# Substitutions in a nanobody against an Acinetobacter hydrolase

Our target is an alpha/beta hydrolase from an unclassified Acinetobacter.

Target sequence: MPWIQKNAPAKVDSKKTVLLGSSLGGLSSAYLALENPNQISHVVPLSGSFWWQNAPTDLPNGMSKIIRDKTSQPKQHWFITANSYESSRNNNELSILETSPIVAADLKSKGHDVHYQSYIGGHSYAVWQVALQDALKHFFVHK

Starting nanobody: EVQLVESGGGVVQPGGSLRLSCVASRINYRLKIVAWYRQTPGNQRDWLATIVRNGDTFYADSVKGRFTVSRDNAKNTVYLQMNSLRPEDTALYYCRDLVRLYWGQGTLVTVSS

Predicted starting complex, target first:
């Protein structure tokens, strides 16, 4: 699914820009959205690679540090997903399933509007297609 | 070093409840981000729930609505309340500190009639 791997903005109306990506693209989408809060209003990290290290010893990952260090940012809307088989395989690591809820909570503590959703499945485009549909419905379809 | 210590496991009938506890072995180590896992023989540990610093909680779909993770900061303790237990919940249950990656030794939960 090539469009899920893109970090290109998708514009819904003149004031809403969605940035999305999967795996490393999910990590990149989160980073870019935090660096461009006035340009990116909605963010969909699908199975984001938030296990990426470069954090102080009091934090579980580097994204948590980036979020902690941001002050007075515009509110953004986040739909963060992880899949049930994306847990770490050994005792000395964290993976997507462990770190994605932490990133969601960190963003929520900074005043962002955050939805976290887990899915049954692995690191696959099939699950990400469903998750992206759910994210767009969540953001833009009234019920 | 710091170890986490689980307690509260045991044998319970289907439909029953148990409350597991997780503490740190050293009084000066403050639990911040704690996750619960379970493991059956021959399988990987399955993530169940996480509680973060501000008290927000996250759950695997398989346990959402039946399990509740909570914390008591005064006692430096994290809990897993397990309700409506089923035979497939039988497993060794672990808590894990996600900041320093400490594990507990596990506590056995058996659900059988």
């Amino acid at each position: 699914m090539p469009w899920i791997q893109k970090n290109a903005p998708a514009k819904v109306d003149s004031k809403k820009t969605v940035l999305l990506g999967s795996s490393l693209g999910g990590l990149s989408s989160a980073y870019l959205a935090l660096e461009n809060p006035n340009q990116i209003s909605h963010v969909v990290p699908l199975s984001g690679s938030f296990w990426w290290q470069n954090a102080p010893t009091d934090l579980p990952n580097g994204m948590s540090k980036i979020i902690r260090d941001k002050t007075s940012q515009p509110k953004q809307h986040w739909f963060i997903t992880a899949n049930s088989y994306e847990s770490s395989r050994n005792n000395n690591e964290l993976s997507i399933l462990e770190t994605s809820p932490i990133v969601a909570a960190d963003l929520k503590s900074k005043g962002h509007d955050v939805h976290y959703q887990s899915y049954i499945g692995g690191h696959s485009y099939a699950v990400w297609q469903v998750a992206l549909q759910d994210a767009l419905k969540h953001f833009f379809v009234h019920k | 070093e710091v170890q986490l210590v689980e307690s509260g496991g045991g044998v319970v009938q289907p439909g029953g409840s148990l409350r597991l506890s997780c503490v740190a072995s050293r009084i000066n180590y403050r639990l911040k981000i704690v996750a619960w896992y379970r493991q059956t023989p021959g399988n990987q540990r399955d993530w169940l729930a996480t509680i973060v610093r501000n008290g927000d909680t996250f759950y695997a779909d398989s346990v959402k609505g039946r399990f509740t993770v909570s914390r008591d900061n005064a006692k430096n303790t994290v809990y897993l309340q397990m309700n409506s237990l089923r035979p497939e919940d039988t497993a060794l249950y672990y808590c894990r500190d996600l900041v320093r990656l400490y594990w507990g030794q596990g506590t056995l939960v058996t659900v059988s009639s």

Every structure and effect we discuss comes from a computer prediction, not from measurement.

## R96K + L98M

We begin in the nanobody's CDR3, numbering sequentially along each chain. R96 hydrogen-bonds to the backbone of target N91 and E93, while L98 rests against target L94 and I102. With both replaced, predicted binding is reduced, and we keep the starting design. The variant cannot be placed reliably; perhaps lysine fails to reproduce arginine's hydrogen bonding, though methionine may equally be responsible.

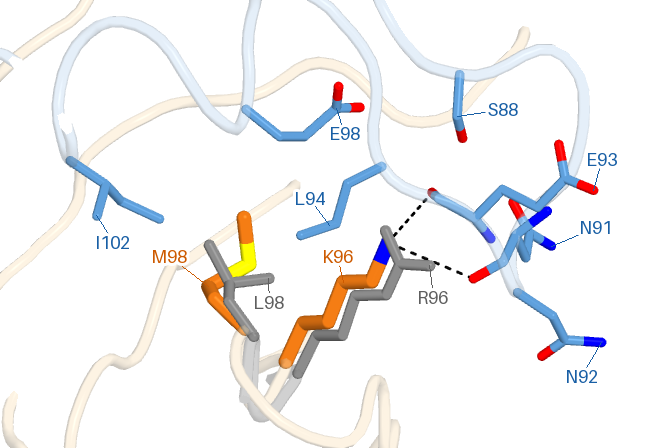
R96K + L98M near target N91, E93, L94 and I102, with old side chains gray, new ones orange and target residues blue. Dashes in these pictures mark polar contacts in a single prediction; only those that persist from model to model count as bonds in the text.

## D56S + F58Y

Now look at CDR2, where D56 forms a salt bridge with target K108 and F58 lies against target P101, A105 and Y116. Predicted binding is essentially unchanged, so the current lead stays. Tyrosine keeps those contacts, adds target A104 and hydrogen-bonds to the A105 backbone. That may offset losing the salt bridge and hydrogen bonds around target N91.

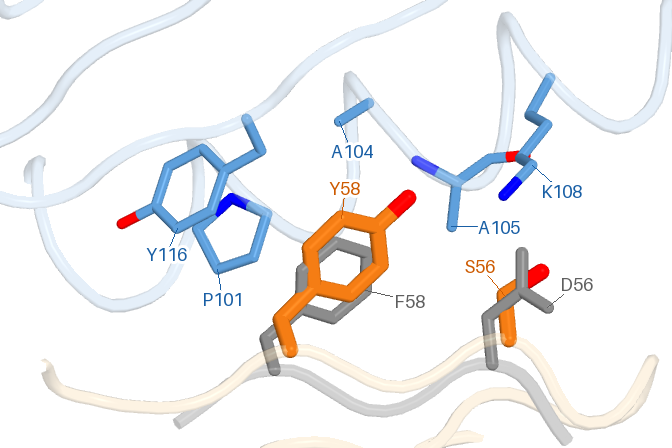
D56S + F58Y beside target P101, A105, K108 and Y116.

## V52W + F58V

V52, also in CDR2, touches target I102 and A105, next to F58's patch. This variant is predicted to bind more weakly. No dependable pose emerges, so we can only guess that tryptophan crowds the helix or valine covers too little of it.

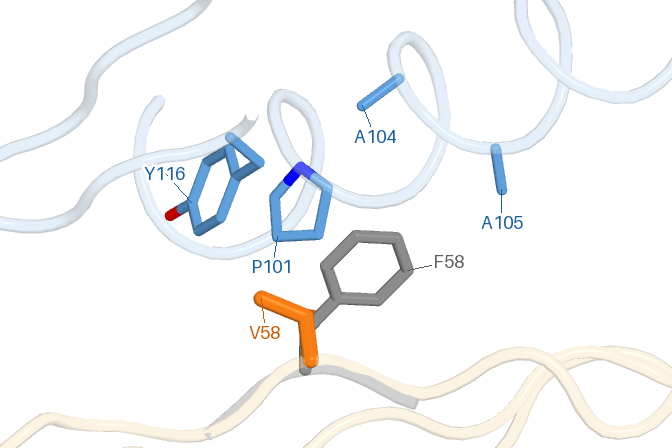
F58V laid onto the earlier pose, with target P101, A105 and Y116.

## F58L + R100G

Here we exchange the same ring for leucine and remove CDR3's R100 side chain, which only grazes target T57. Predicted binding falls. The placement is uncertain, and either altered packing or a more flexible loop could be the cause.

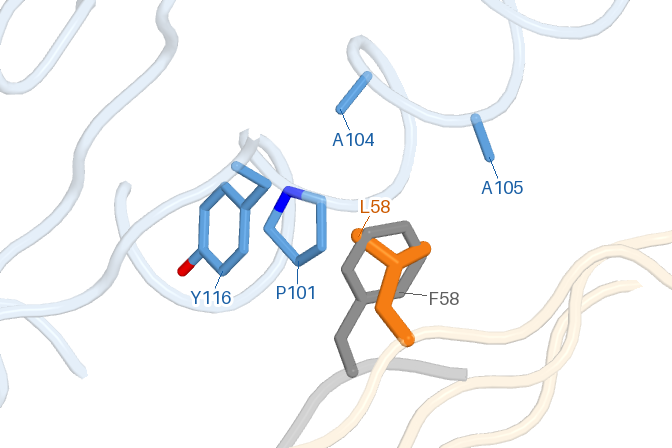
F58L facing target P101, A105 and Y116.

## F58I + L101V

This time the ring becomes isoleucine, and we shorten CDR3's L101, which leans on target N92 and L94. The pair weakens predicted binding and is dropped. Without a trustworthy pose, we cannot tell which substitution matters.

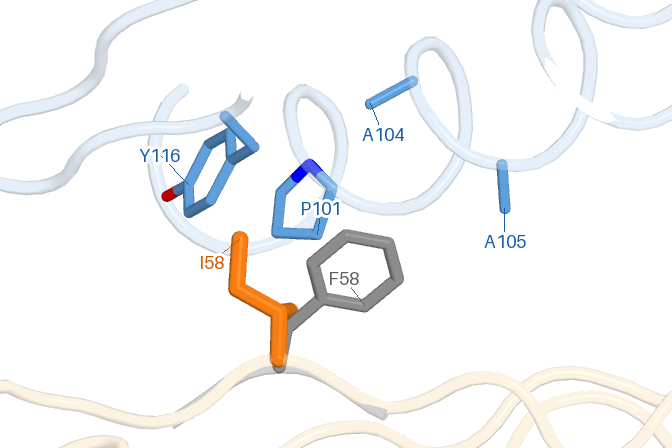
F58I laid onto the earlier pose, near target P101, A105 and Y116.

## K32H + R53E

K32 in CDR1 has no steady target contact, and R53 in CDR2 just brushes target D58 and L59. Predicted binding is improved, making this the current lead. Neither new residue holds a contact, but nanobody Y59 and D61 gain hydrogen bonds to the target strand at Q117 and S118. Removing positive charge near target D58 is no obvious explanation; the effect seems indirect.

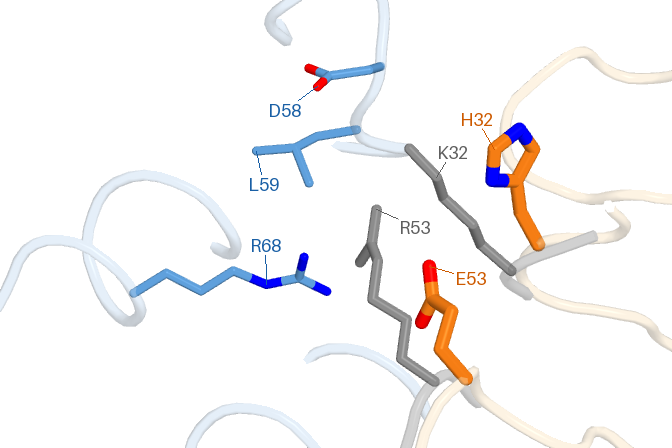
K32H + R53E with target D58, L59 and R68.

## I33W + D56A

In CDR1, I33 sits against target P60 and I102, while D56 now only skims target A105 and K108. The variant is predicted to bind more tightly, and we carry both substitutions forward. Tryptophan extends to target L59 as well, plausibly burying more nonpolar surface, while alanine makes no steady contact. Nanobody E53 also gains a salt bridge with target R68, and N54 a hydrogen bond to target S109.

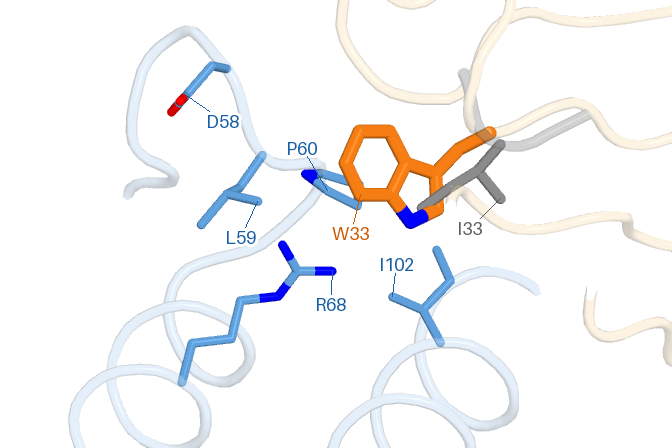
I33W among target L59, P60 and I102.

## F58I

Now we try isoleucine alone, replacing the ring that contacts target P101, A105 and Y116. Predicted binding improves, and this becomes the current lead. I58 touches target A104, A105 and Y116, framework W47 moves onto target P101 and Y116, and W33 hydrogen-bonds to target D106. The smaller side chain seems to let the interface resettle, although Y37 loses its hydrogen bond to target E98. Its earlier setback may reflect L101V or the different background.

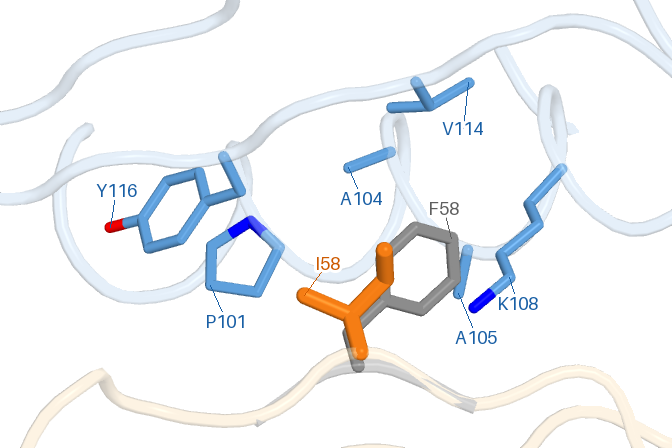
F58I with the old binder laid onto the new pose, beside target A104, A105 and Y116.

## T57N + I58S + L98R

The backbone of nanobody T57 hydrogen-bonds to target K108, I58 covers target A104, A105 and Y116, and L98 touches target I102. Replacing all three sharply reduces predicted binding. No reliable pose remains, but polar groups probably suit these nonpolar patches poorly.

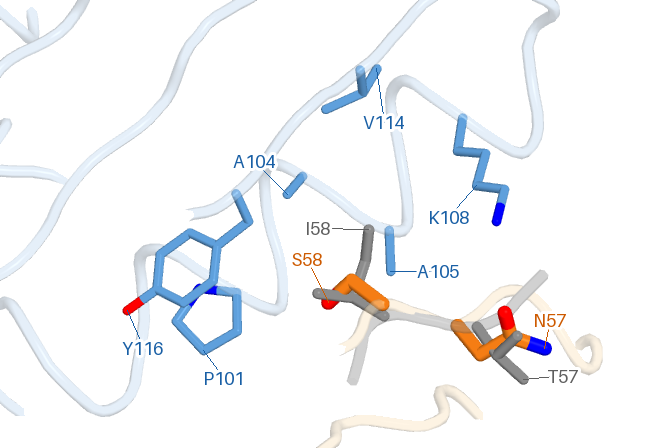
T57N + I58S near target A104, A105, K108 and Y116.

## I58T + L98I

What about gentler substitutions at those two hydrophobic contacts? This variant is predicted to bind far more weakly, with no clear placement. Threonine adds polarity and isoleucine moves a branch, so both chemistry and shape are suspects.

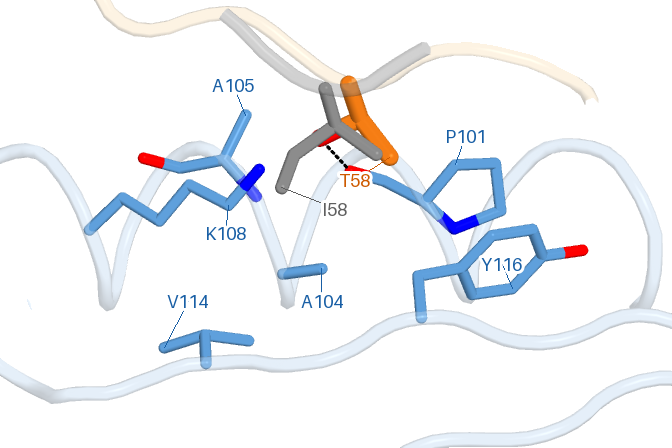
I58T opposite target A104, A105 and Y116.

## T57V + I58A + L98P

We return to the trio meeting target K108, the Y116 patch and I102. Predicted binding drops steeply. V57 keeps the backbone hydrogen bond and P98 still touches target I102, but A58 no longer reaches target Y116, and D61 loses target Q117. A looser hold on that strand may contribute, as may proline's constraint on CDR3.

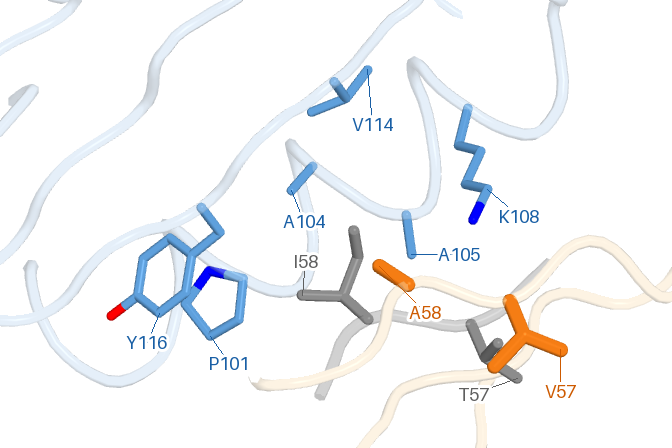
T57V + I58A near target A105, K108 and Y116.

## N54P + L98G

N54 in CDR2 lies against target S109 and hydrogen-bonds to its backbone; L98 contacts target I102. The result is weaker predicted binding, and the current lead stands. Proline makes no steady contact and glycine hardly reaches the target, losses that new packing by W33 and T50 against target I102 apparently cannot repay.

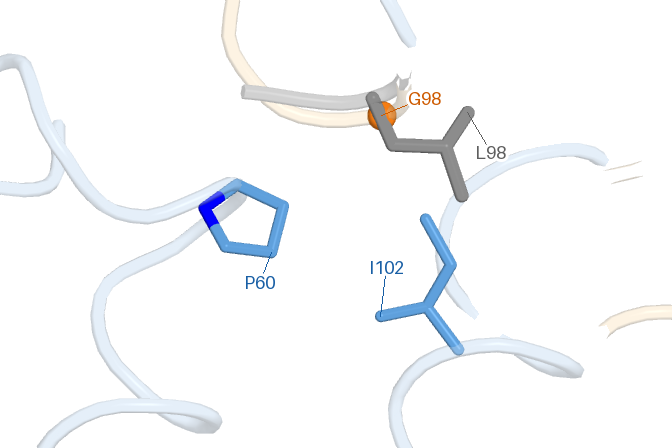
L98G with target P60 and I102.

## H32K + N54S + T57V

Nanobody H32 has no steady partner, N54 bonds to target S109, and T57 bonds through its backbone to target K108. Together these substitutions tighten predicted binding, so all three enter the current lead. K32 and S54 touch the target only lightly, and V57 retains the backbone bond. The gain may come from their neighbors, as T50 meets target I102 and V52 meets target D106.

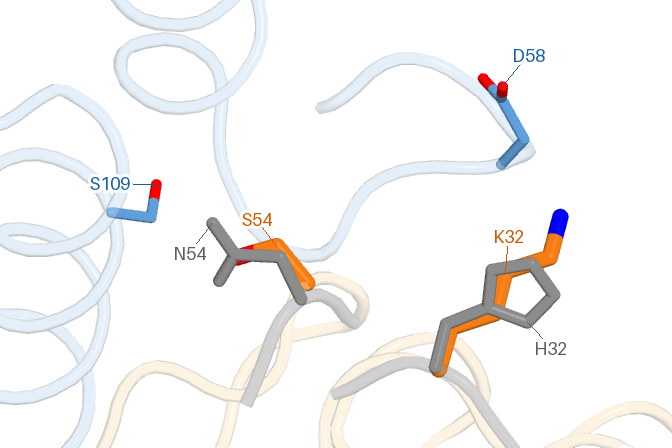
H32K + N54S near target D58 and S109.

## S54E + I58R

S54 grazes target S109, and I58 fills the patch at target A104, A105 and Y116. With charges at both positions, predicted binding is greatly reduced. The pose is unresolved, but arginine on a nonpolar patch beside target K108 is a plausible liability.

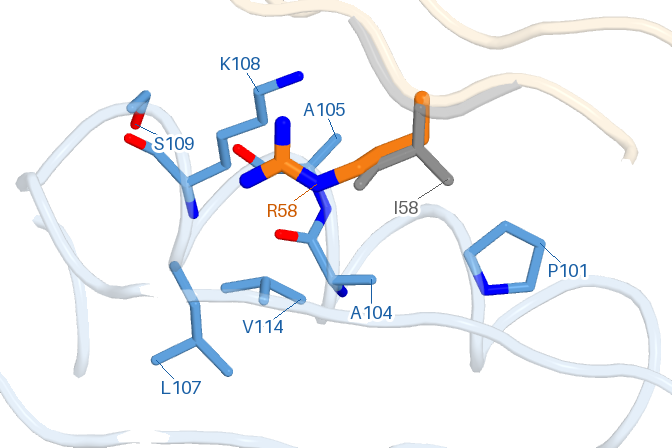
I58R laid onto the earlier pose, near target A104, A105 and K108.

## W33I + I58F

Next we restore two starting residues, replacing W33, which contacts target L59, P60 and D106, and I58 on the Y116 patch. The variant is predicted to bind much more weakly. Old hydrogen bonds to target E98 and N91 return, but position 33 loses target L59 and D106, and W47 leaves target P101 and Y116. The arrangement around W33 and I58 appears to be worth more than those bonds.

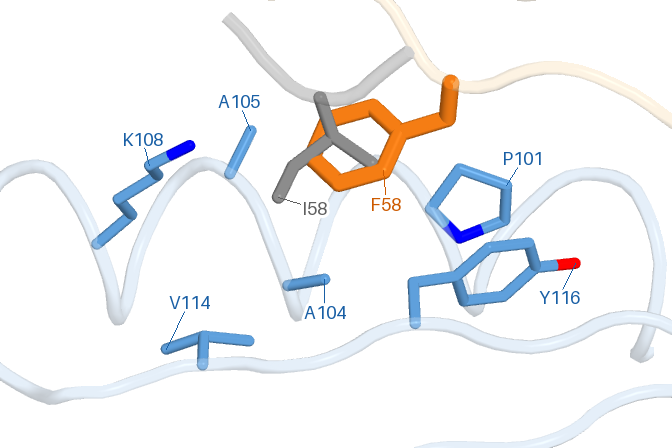
I58F against target P101, A104, A105 and Y116.

## S54N + V57G + L98G

Before these substitutions, S54 brushes target S109, V57's backbone bonds to target K108, and L98 meets target I102. Predicted binding declines. N54 regains its hydrogen bond and G57 keeps the backbone one, yet G98 loses target I102. Missing leucine packing is a likely cost, though the glycines may also loosen the loops.

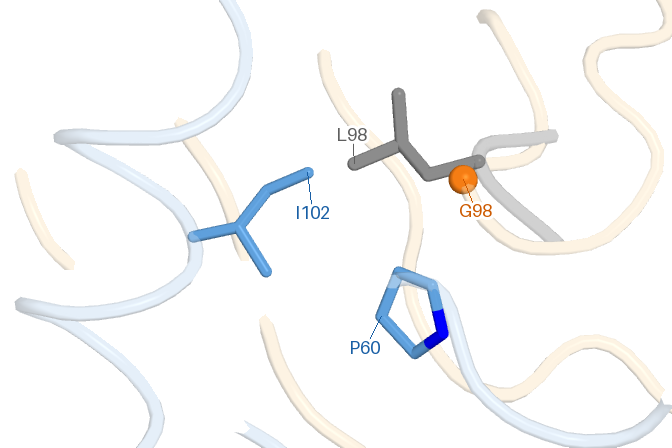
L98G beside target P60 and I102.

## R100K

R100 in CDR3 makes only glancing contact with target T57. Lysine leaves predicted binding about the same, and we keep arginine. The contact stays marginal and the charge is conserved, which probably explains the tolerance.

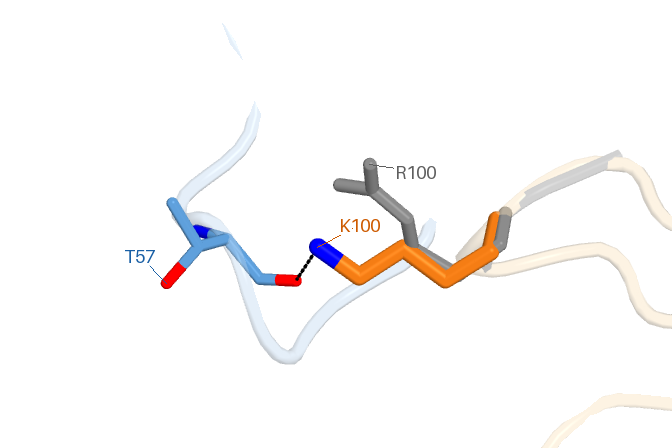
R100K next to target T57.

## K32N + V52R + A56T

K32 skims target D58, V52 rests on target A105 and D106, and A56 now lies against target K108 and S109. Predicted binding suffers a large loss. R52 gains a salt bridge to target D106 and a hydrogen bond to target S109, while T56 keeps alanine's contacts. But W33, T50 and D61 lose contacts with target D106, I102 and Q117, respectively, suggesting that arginine disturbs its neighbors.

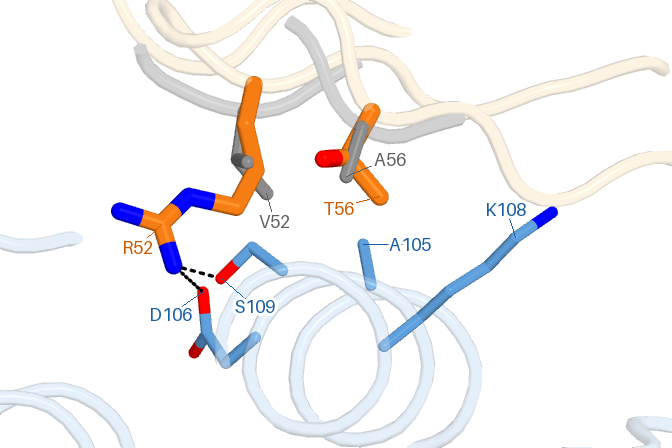
V52R + A56T along target A105, D106, K108 and S109.

## What this target wants

Our best design carries I33W + R53E + N54S + D56A + T57V + F58I. It has a confidently modelled interface and is predicted to bind far more tightly than the start.

Final nanobody: EVQLVESGGGVVQPGGSLRLSCVASRINYRLKWVAWYRQTPGNQRDWLATIVESGAVIYADSVKGRFTVSRDNAKNTVYLQMNSLRPEDTALYYCRDLVRLYWGQGTLVTVSS

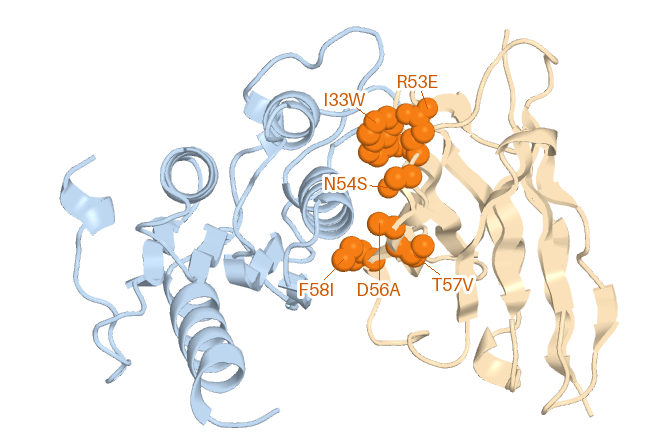
The final complex, with the target pale blue, the nanobody pale orange and side chains that differ from the start as orange spheres.

The predictions favor close, largely nonpolar packing along the target helix from P101 to S109. On the nanobody, they favor tryptophan at 33, spanning target L59 and P60 and bonding to D106, and compact residues at 50, 52 and 56. In this background, isoleucine suits position 58, covering target A104, A105 and Y116 while W47 covers P101. It is the only improvement isolated as a single substitution.

Leucine at 98 against target I102 looks worth keeping: every variant replacing it has reduced predicted binding, though always alongside other substitutions. Around this core, nanobody R96, L101 and W103 hold the target's N91 to L94 loop, D61 bonds to target Q117, and position 57's backbone bonds to target K108. Position 100 accepts arginine or lysine.

The predictions argue against tiny, charged or small polar residues at 58, bulky ones at 52, and new salt bridges or hydrogen bonds that come at the expense of the surrounding packing.